The site on this SCP2 domain-containing protein poses a problem of mixed chemistry: greasy methionine, proline and valine side chains share a mostly helical surface with lysines, a threonine, an aspartate and a histidine. A binder has to accommodate both kinds.

Target: MAFDFPSPEWAAAYKDAINANPEYKKAGKDWTHGVVAMVVKAEPTLGIAEDMAMWLDVDQGVCRDCTLMVAREAEEKAPFVIVASYAQWKQVIKKEIDPTKALMQGKLKLTKGHMPTMVKHVNASKQLVESTSLVPTKFRGE

Starting minibinder: MPSPEELEAAYNKIVKLGRIFAAEGELDEEMIEILARIGAILIGADSEEFRERIKRKLREILREHQ

Backbone model:
């Protein structure tokens, strides 16, 4: 069973994947800086009519909630916002590009939040992305 | 194997970030270690010499801002 990315069902599976990843529990243990919103830019040709956000309520190595919402609300409320195109998120999830490298190259953009804090917790970010490997994923346009 | 151009581009990007962090009071030994590891990720290779080159420069920058 594969979940369409992005979808509410994918978000629910991602929460479970994060909490089943013992490396995230370890790497994220010191994260107390609030929600990270991962924004997928609108891509009308793939049925994404507006920017959408994966709302990651993570705290001290635990994902308390993961929901898909309209990006505007998440961008307003989350202390950390990372924005990329559908294609860039797909490459990251498929492990075609390292997420840290993508961030340093501007392919993933931290548009809100304290960059030194994000860099200090780079291993947690790596394990959040690595957790997507546990989500059976169907990408649009394939 | 990264080219000399790739090594220099990654080095310059990390040093630039280090200067920004130093100006904000966010550069310390822990961050220097993290930034050096990120440099290695950028070049796709684990080179102790490259990491040490980064760390030496970042420590110099840290001293200039203290």
């Amino acid at each position: 069973m594969a979940f369409d990315f992005p979808s509410p069902e994918w978000a629910a599976a991602y929460k479970d994947a994060i909490n089943a990843n013992p490396e995230y529990k370890k790497a994220g243990k010191d994260w107390t800086h609030g929600v990270v919103a991962m924004v997928v830019k609108a891509e009308p040709t793939l049925g994404i009519a507006e920017d959408m956000a994966m709302w990651l309520d993570v705290d001290q190595g635990v994902c308390r909630d993961c929901t898909l919402m309209v990006a505007r609300e998440a961008e307003e409320k989350a202390p950390f916002v990372i924005v990329a195109s559908y294609a860039q998120w797909k490459q990251v999830i498929k492990k075609e590009i390292d997420p840290t490298k993508a961030l340093m190259q501007g392919k993933l953009k931290l548009t809100k939040g304290h960059m030194p804090t994000m860099v200090k917790h780079v291993n947690a970010s790596k394990q959040l992305v690595e957790s997507t490997s546990l989500v059976p994923t169907k990408f649009r346009g394939e | 194997m990264p080219s000399p151009e790739e090594l220099e581009a990654a080095y310059n990007k990390i040093v630039k970030l280090g200067r920004i962090f130093a100006a904000e009071g966010e550069l310390d030994e822990e961050m220097i270690e993290i930034l050096a590891r990120i440099g290695a990720i950028l070049i796709g290779a684990d080179s102790e010499e490259f990491r040490e080159r980064i760390k030496r420069k970042l420590r110099e920058i840290l001293r200039e801002h203290q």

All structures and binding outcomes here come from computation, not measurement. Each trial mutates the baseline, meaning the best design so far. The binder has 66 residues, so every higher residue number belongs to the target.

## Trial 1

Valine goes in place of Glu26 and Gly39, threonine in place of Ile41, and leucine in place of Ile54. Loop residue Glu26 rests against target His114 and Pro116, and Ile41, in helix 2, against Thr100; the others lack steady contacts. The mutations may render the binder far less potent than the baseline. Val26 keeps only Pro116, Thr41 shifts to Asp98, and binder Glu24 gains a hydrogen bond to His114. Uncovering Thr100 may contribute to the loss.

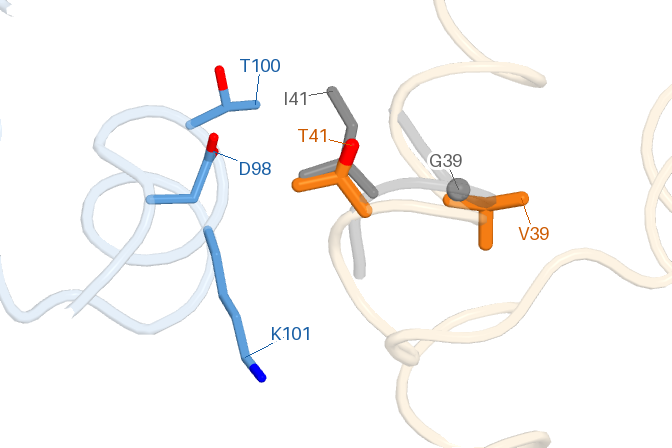
Threonine in place of Ile41 and valine in place of Gly39 (old side chains gray, new orange), with target Asp98, Thr100 and Lys101 in blue. Only one of the repeated predictions is pictured each time, with dashes for its possible hydrogen bonds; the description keeps to bonds found in a majority of the models.

## Trial 2

This trial puts leucine in place of Lys13, valine in place of Leu17, arginine in place of Glu30 and serine in place of Ile34. In helix 1, Lys13 and Leu17 touch target Met104; in helix 2, Glu30 grazes Lys120 and Ile34 covers Val119 and Lys120. Swapping these in is predicted to leave a much weaker binder. No reliable pose emerges, perhaps because serine removes nonpolar surface and arginine repels Lys120.

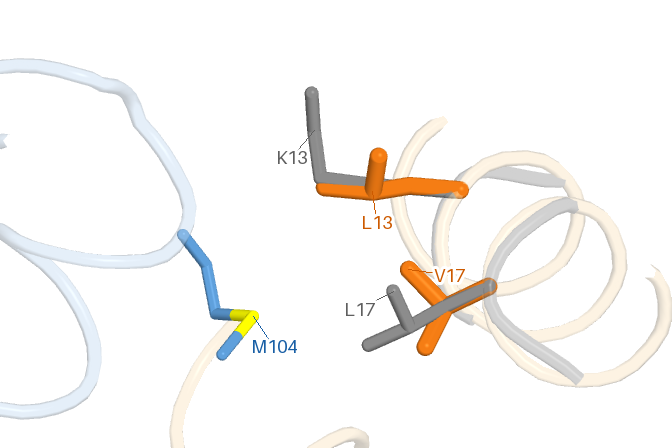
Leucine in place of Lys13 and valine in place of Leu17, overlaid on the baseline pose by target Met104.

## Trial 3

Leucine goes in place of Phe21 and valine in place of Arg37. Phe21, in helix 1, spans target Met115, Pro116 and Val119, while Arg37 brushes Val122 and Asn123. Carrying both, the binder forms a far weaker modelled interaction. Leu21 reaches only Pro116, Val37 has no steady partner, and Lys13 loses Met104. Leucine probably cannot cover what the ring does.

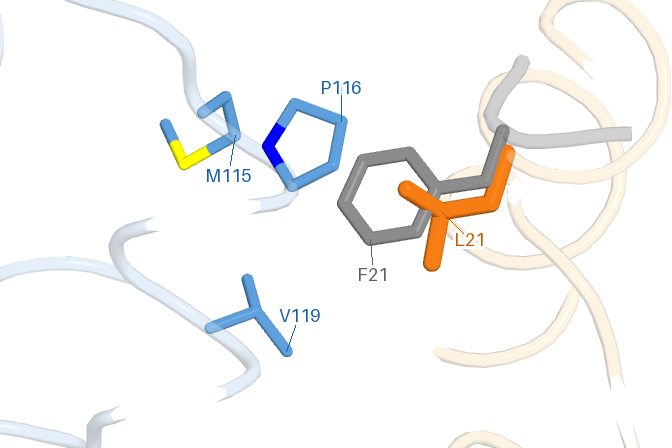
Leucine in place of Phe21, with target Met115, Pro116 and Val119.

## Trial 4

Helix 2 takes arginine in place of Ile41, which touches target Thr100, and glycine in place of Leu42, which lies against Lys101 and Met104. The computed binding call is a large loss. The pose is uncertain, but glycine removes a packing side chain and may loosen the helix.

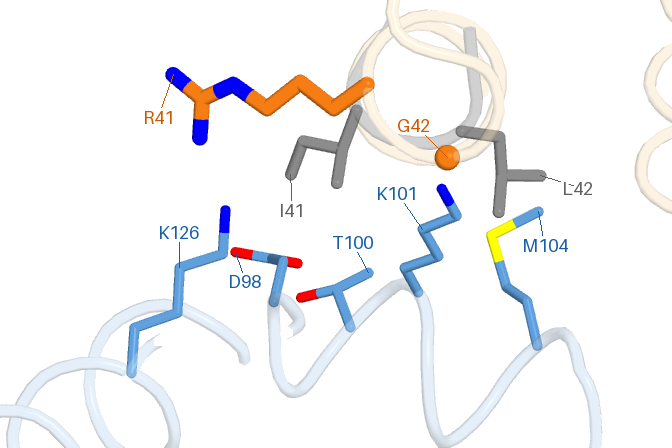
Glycine in place of Leu42 and arginine in place of Ile41, near target Thr100, Lys101 and Met104.

## Trial 5

Here we have histidine in place of Phe21, leucine in place of Glu30, methionine in place of Leu35 and phenylalanine in place of Ile38. Phe21 covers the target's Pro116 patch, Glu30 and Leu35 skim Lys120 and Val119 respectively, and Ile38 meets Thr100 and Met104. The set greatly hinders predicted binding. No dependable pose results; a polar ring at 21 or crowding at 38 could be responsible.

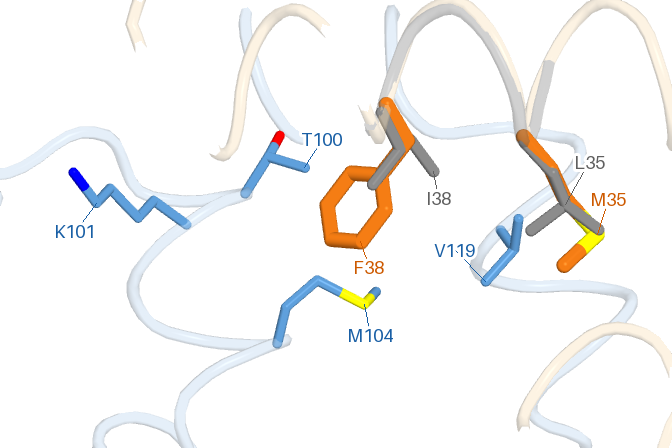
Phenylalanine in place of Ile38 and methionine in place of Leu35, overlaid on the baseline pose with target Thr100, Met104 and Val119.

## Trial 6

Arginine goes in place of Leu17, beside target Met104, and phenylalanine in place of Met31, which reaches from helix 2 to Pro116, Val119 and Lys120. The pair is expected to render the binder far less potent. Its placement is unresolved. Burying a charge is plausibly costly, and a rigid ring may not fit where methionine bends.

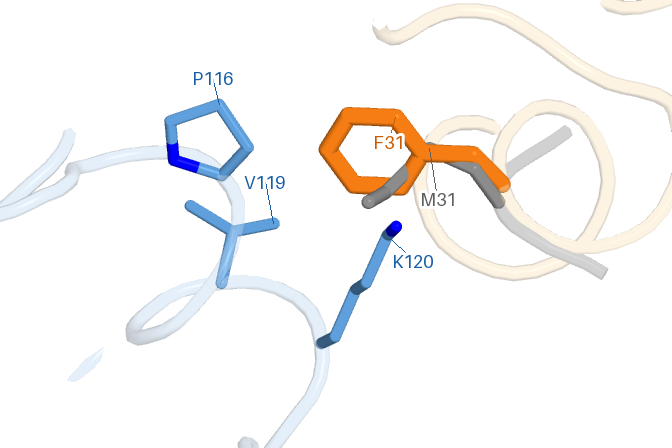
Phenylalanine in place of Met31, with target Pro116, Val119 and Lys120.

## Trial 7

Methionine goes in place of Lys13, which leans on target Met104, and lysine in place of Arg51, a helix 3 residue without steady target contact. The swaps leave a stronger predicted binder, which becomes the baseline. Met13 still touches Met104. An uncharged chain may suit that neighbour, but the contacts don't explain the gain, and neither mutation is tested alone.

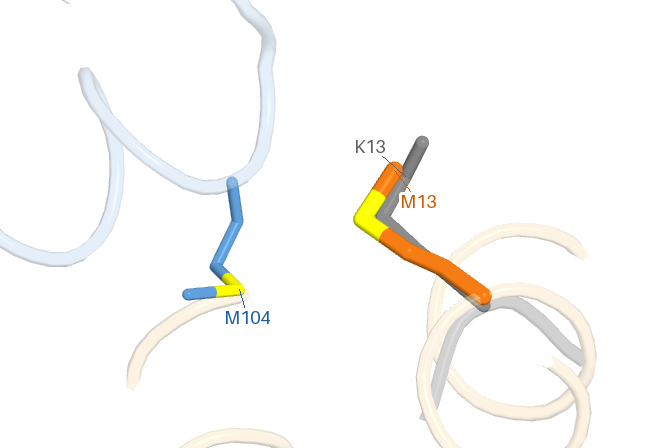
Methionine in place of Lys13, with target Met104.

## Trial 8

Next come tryptophan in place of Phe21 and threonine in place of Ile34, two residues that share target Val119. With these, the modelled interaction is far weaker than the baseline's. Trp21 keeps the ring's partners, while Thr34 holds Val119 but loses Lys120, which forms a salt bridge with binder Asp28. Thinner packing at 34 or excess bulk at 21 may outweigh that bridge.

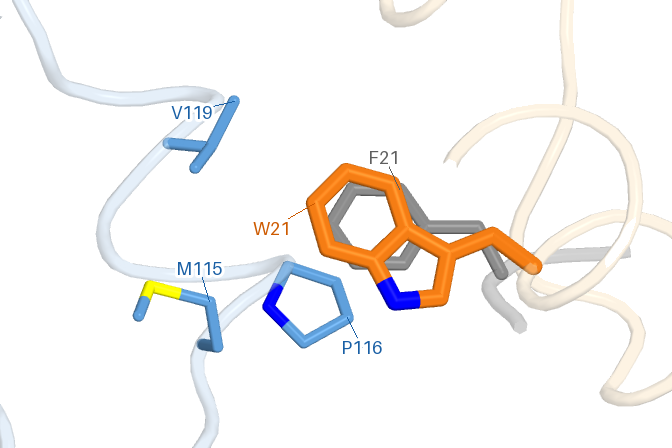
Tryptophan in place of Phe21, with target Met115, Pro116 and Val119.

## Trial 9

This trial has tyrosine in place of Phe21, lysine in place of Glu24, glycine in place of Asp28 and aspartate in place of Glu30. Phe21 sits on the target's Pro116 patch, Glu24 grazes Pro116, Glu30 grazes Lys120, and Asp28 has no steady partner. The predicted call is a heavy loss. Without a trustworthy pose, burial of tyrosine's hydroxyl is only one candidate cause.

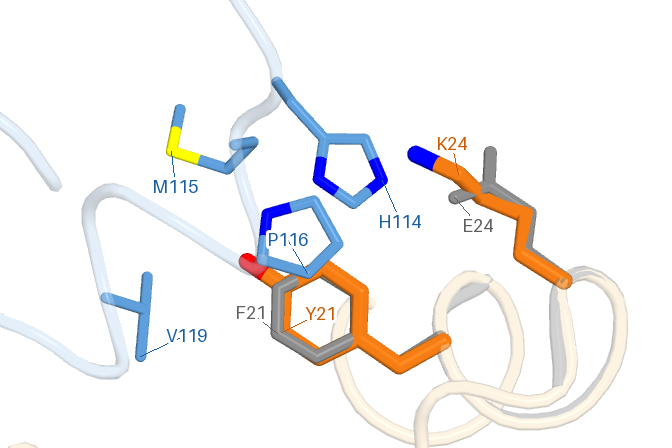
Tyrosine in place of Phe21 and lysine in place of Glu24, overlaid on the baseline pose with target His114, Met115, Pro116 and Val119.

## Trial 10

Phenylalanine goes in place of Asp28, a loop residue without lasting target contact, and aspartate in place of Glu30, which just reaches target Lys120. Together they severely hinder computed binding. Neither new residue steadily touches the target, and the contacts don't explain so large a drop.

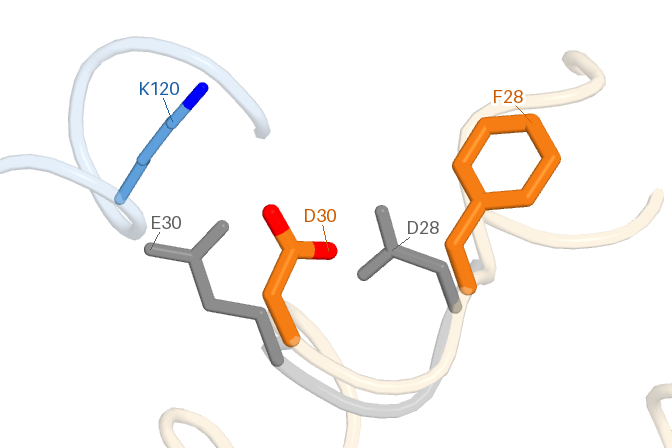
Aspartate in place of Glu30 and phenylalanine in place of Asp28, with target Lys120.

## Trial 11

Isoleucine goes in place of Leu17, now only brushing target Met104 and Met115, and lysine in place of Leu42, which contacts Lys101 and Met104. These may make the binder much less potent. The model settles on no clear pose; a positive charge beside Lys101 is a reasonable suspect.

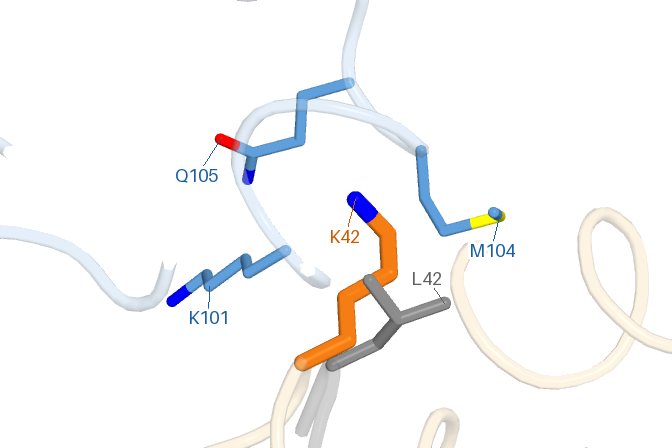
Lysine in place of Leu42, with target Lys101, Met104 and Gln105.

## Trial 12

Glutamate goes in place of Leu17, tyrosine in place of Glu24, and alanine in place of Glu26 and Ile41. Leu17 skims the target methionines, Glu24 skims Pro116, Glu26 meets His114 and Pro116, and Ile41 meets Thr100. The swaps are predicted to leave a far weaker binder. No convincing pose forms, possibly because of the charge near the methionines or lost bulk at 41.

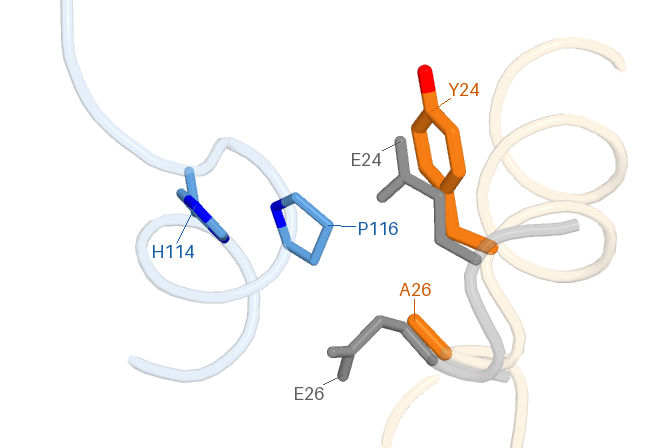
Alanine in place of Glu26 and tyrosine in place of Glu24, with target His114 and Pro116.

## Trial 13

Histidine goes in place of Met31, which touches target Pro116, Val119 and Lys120, and alanine in place of Leu42, which touches Lys101 and Met104. Carrying them, the binder interacts far more weakly in the model. The pose is unreliable, probably because nonpolar packing suffers at both ends of helix 2.

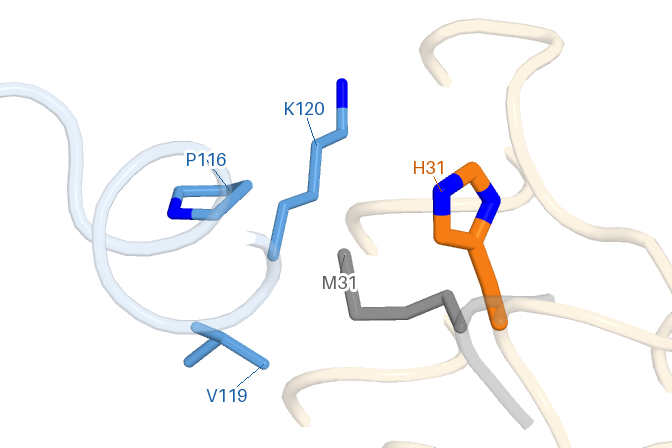
Histidine in place of Met31, with target Pro116, Val119 and Lys120.

## Trial 14

Lysine goes in place of Met13, alanine in place of Glu26, aspartate in place of Ser47 and tyrosine in place of His65. Met13 touches target Met104 and Glu26 touches His114 and Pro116; the others lack steady contacts. The computed call is a gain, and all four enter the baseline.

Lys13 lies against Met104 and hydrogen-bonds to its backbone. Ala26 keeps Pro116, and binder Glu24 gains a hydrogen bond to His114, perhaps because Glu26 has made room. That bond also appears in trial 1, so it cannot guarantee a gain, and no single mutation earns the credit.

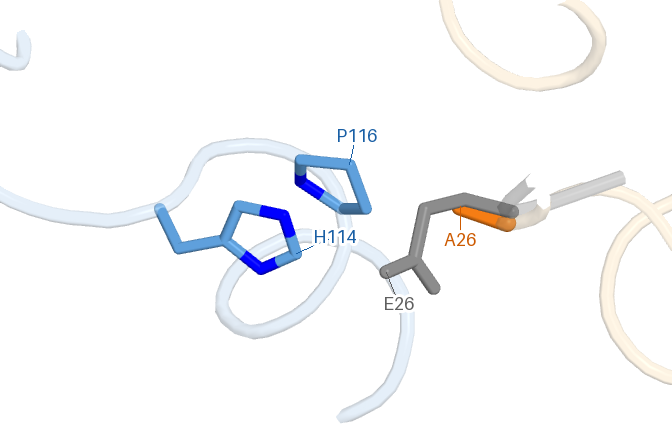
Alanine in place of Glu26, with target His114 and Pro116.

## Trial 15

Leucine goes in place of Phe21, on target Met115, Pro116 and Val119, and valine in place of Ile34, on Val119 and Lys120. The pair strongly hinders predicted binding. Leu21 loses Val119, Val34 loses Lys120, Ile41 leaves Asp98, and Glu24's hydrogen bond disappears. Leu17 picks up Met115 and Val119, and Ile38 picks up Val122, apparently without making up for the smaller side chains.

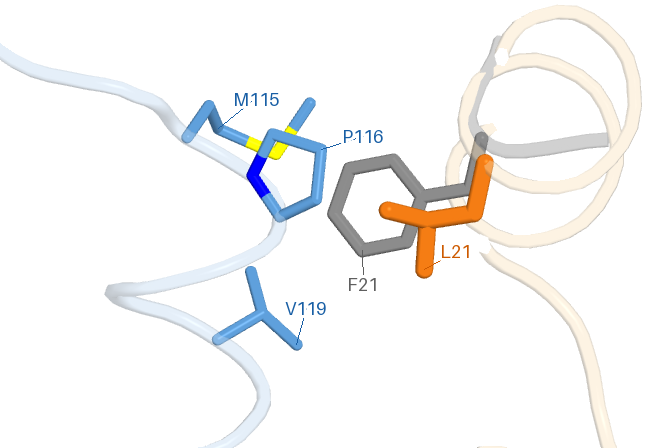
Leucine in place of Phe21, with target Met115, Pro116 and Val119.

## Trial 16

Valine goes in place of Phe21 and Ile34, both neighbours of target Val119, with threonine in place of Ile41 (on Asp98 and Thr100) and methionine in place of Leu42 (on Lys101 and Met104). This may render the binder far less potent. Val21 has no steady contact, Val34 keeps only Val119, Thr41 only Thr100, and Met42 only Met104. The Lys13 and Glu24 hydrogen bonds vanish. New packing by Leu17, Glu24 and Leu35 seems too little to compensate.

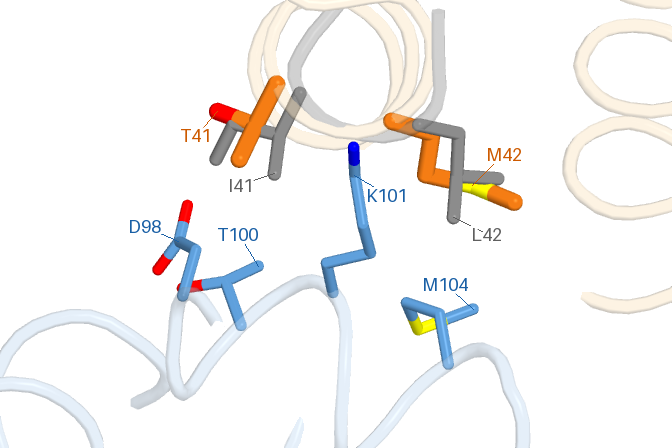
Threonine in place of Ile41 and methionine in place of Leu42, with target Asp98, Thr100, Lys101 and Met104.

## Trial 17

Methionine goes in place of both Phe21, on the target's Pro116 patch, and Leu35, which grazes Val119. The swaps are expected to leave a much weaker binder. Met21 holds Pro116 and Val119 but loses Met115, Met35 remains marginal, and Lys13 loses its hydrogen bond. A flexible chain may be a poor substitute for a flat ring.

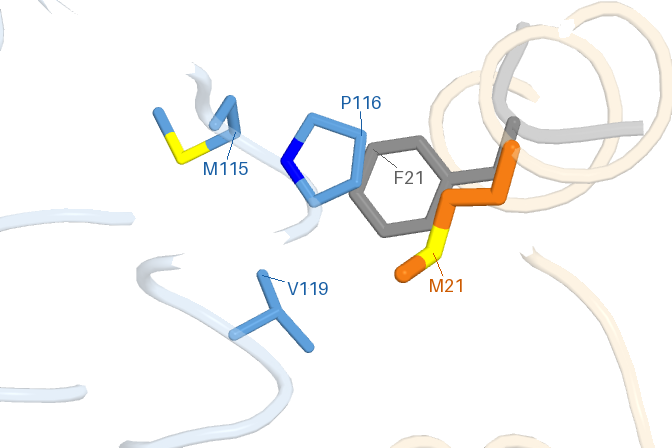
Methionine in place of Phe21, with target Met115, Pro116 and Val119.

## What the target wants

The best design comes from trial 14, with a confidently modelled interface and far better predicted binding than the start. It carries alanine in place of Glu26, aspartate in place of Ser47, lysine in place of Arg51 and tyrosine in place of His65.

Final sequence: MPSPEELEAAYNKIVKLGRIFAAEGALDEEMIEILARIGAILIGADDEEFKERIKRKLREILREYQ

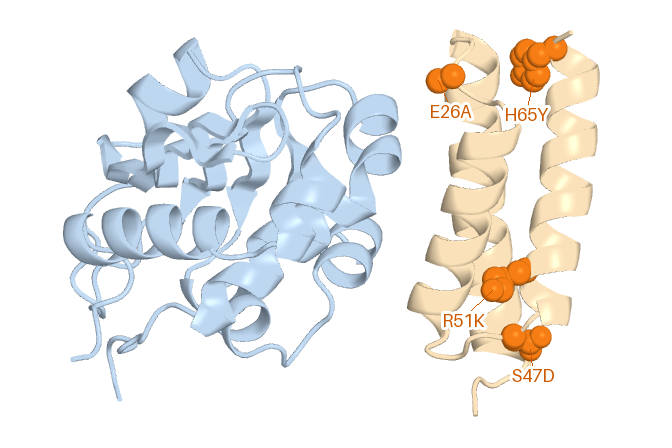
The final complex, with the target pale blue, the binder pale orange and side chains that differ from the start as orange spheres.

Every trial combines mutations, so preferences at single positions are inferences. The predictions favor a nonpolar face across helices 1 and 2. Phe21 covers target Met115, Pro116 and Val119, and every variant replacing it fares far worse. Met31 and Ile34 cover Val119 and Lys120, while Leu17, Ile38, Ile41 and Leu42 supply aliphatic bulk around Thr100 and Met104.

At the rim, the favored design has a small Ala26 against target Pro116, hydrogen bonds from Glu24 to His114 and from Lys13 to the Met104 backbone, and a salt bridge from Glu30 to Lys120. Position 13 also accepts methionine. The predictions favor keeping polar groups at that rim and avoiding smaller, charged or bulkier aromatic replacements within the nonpolar face.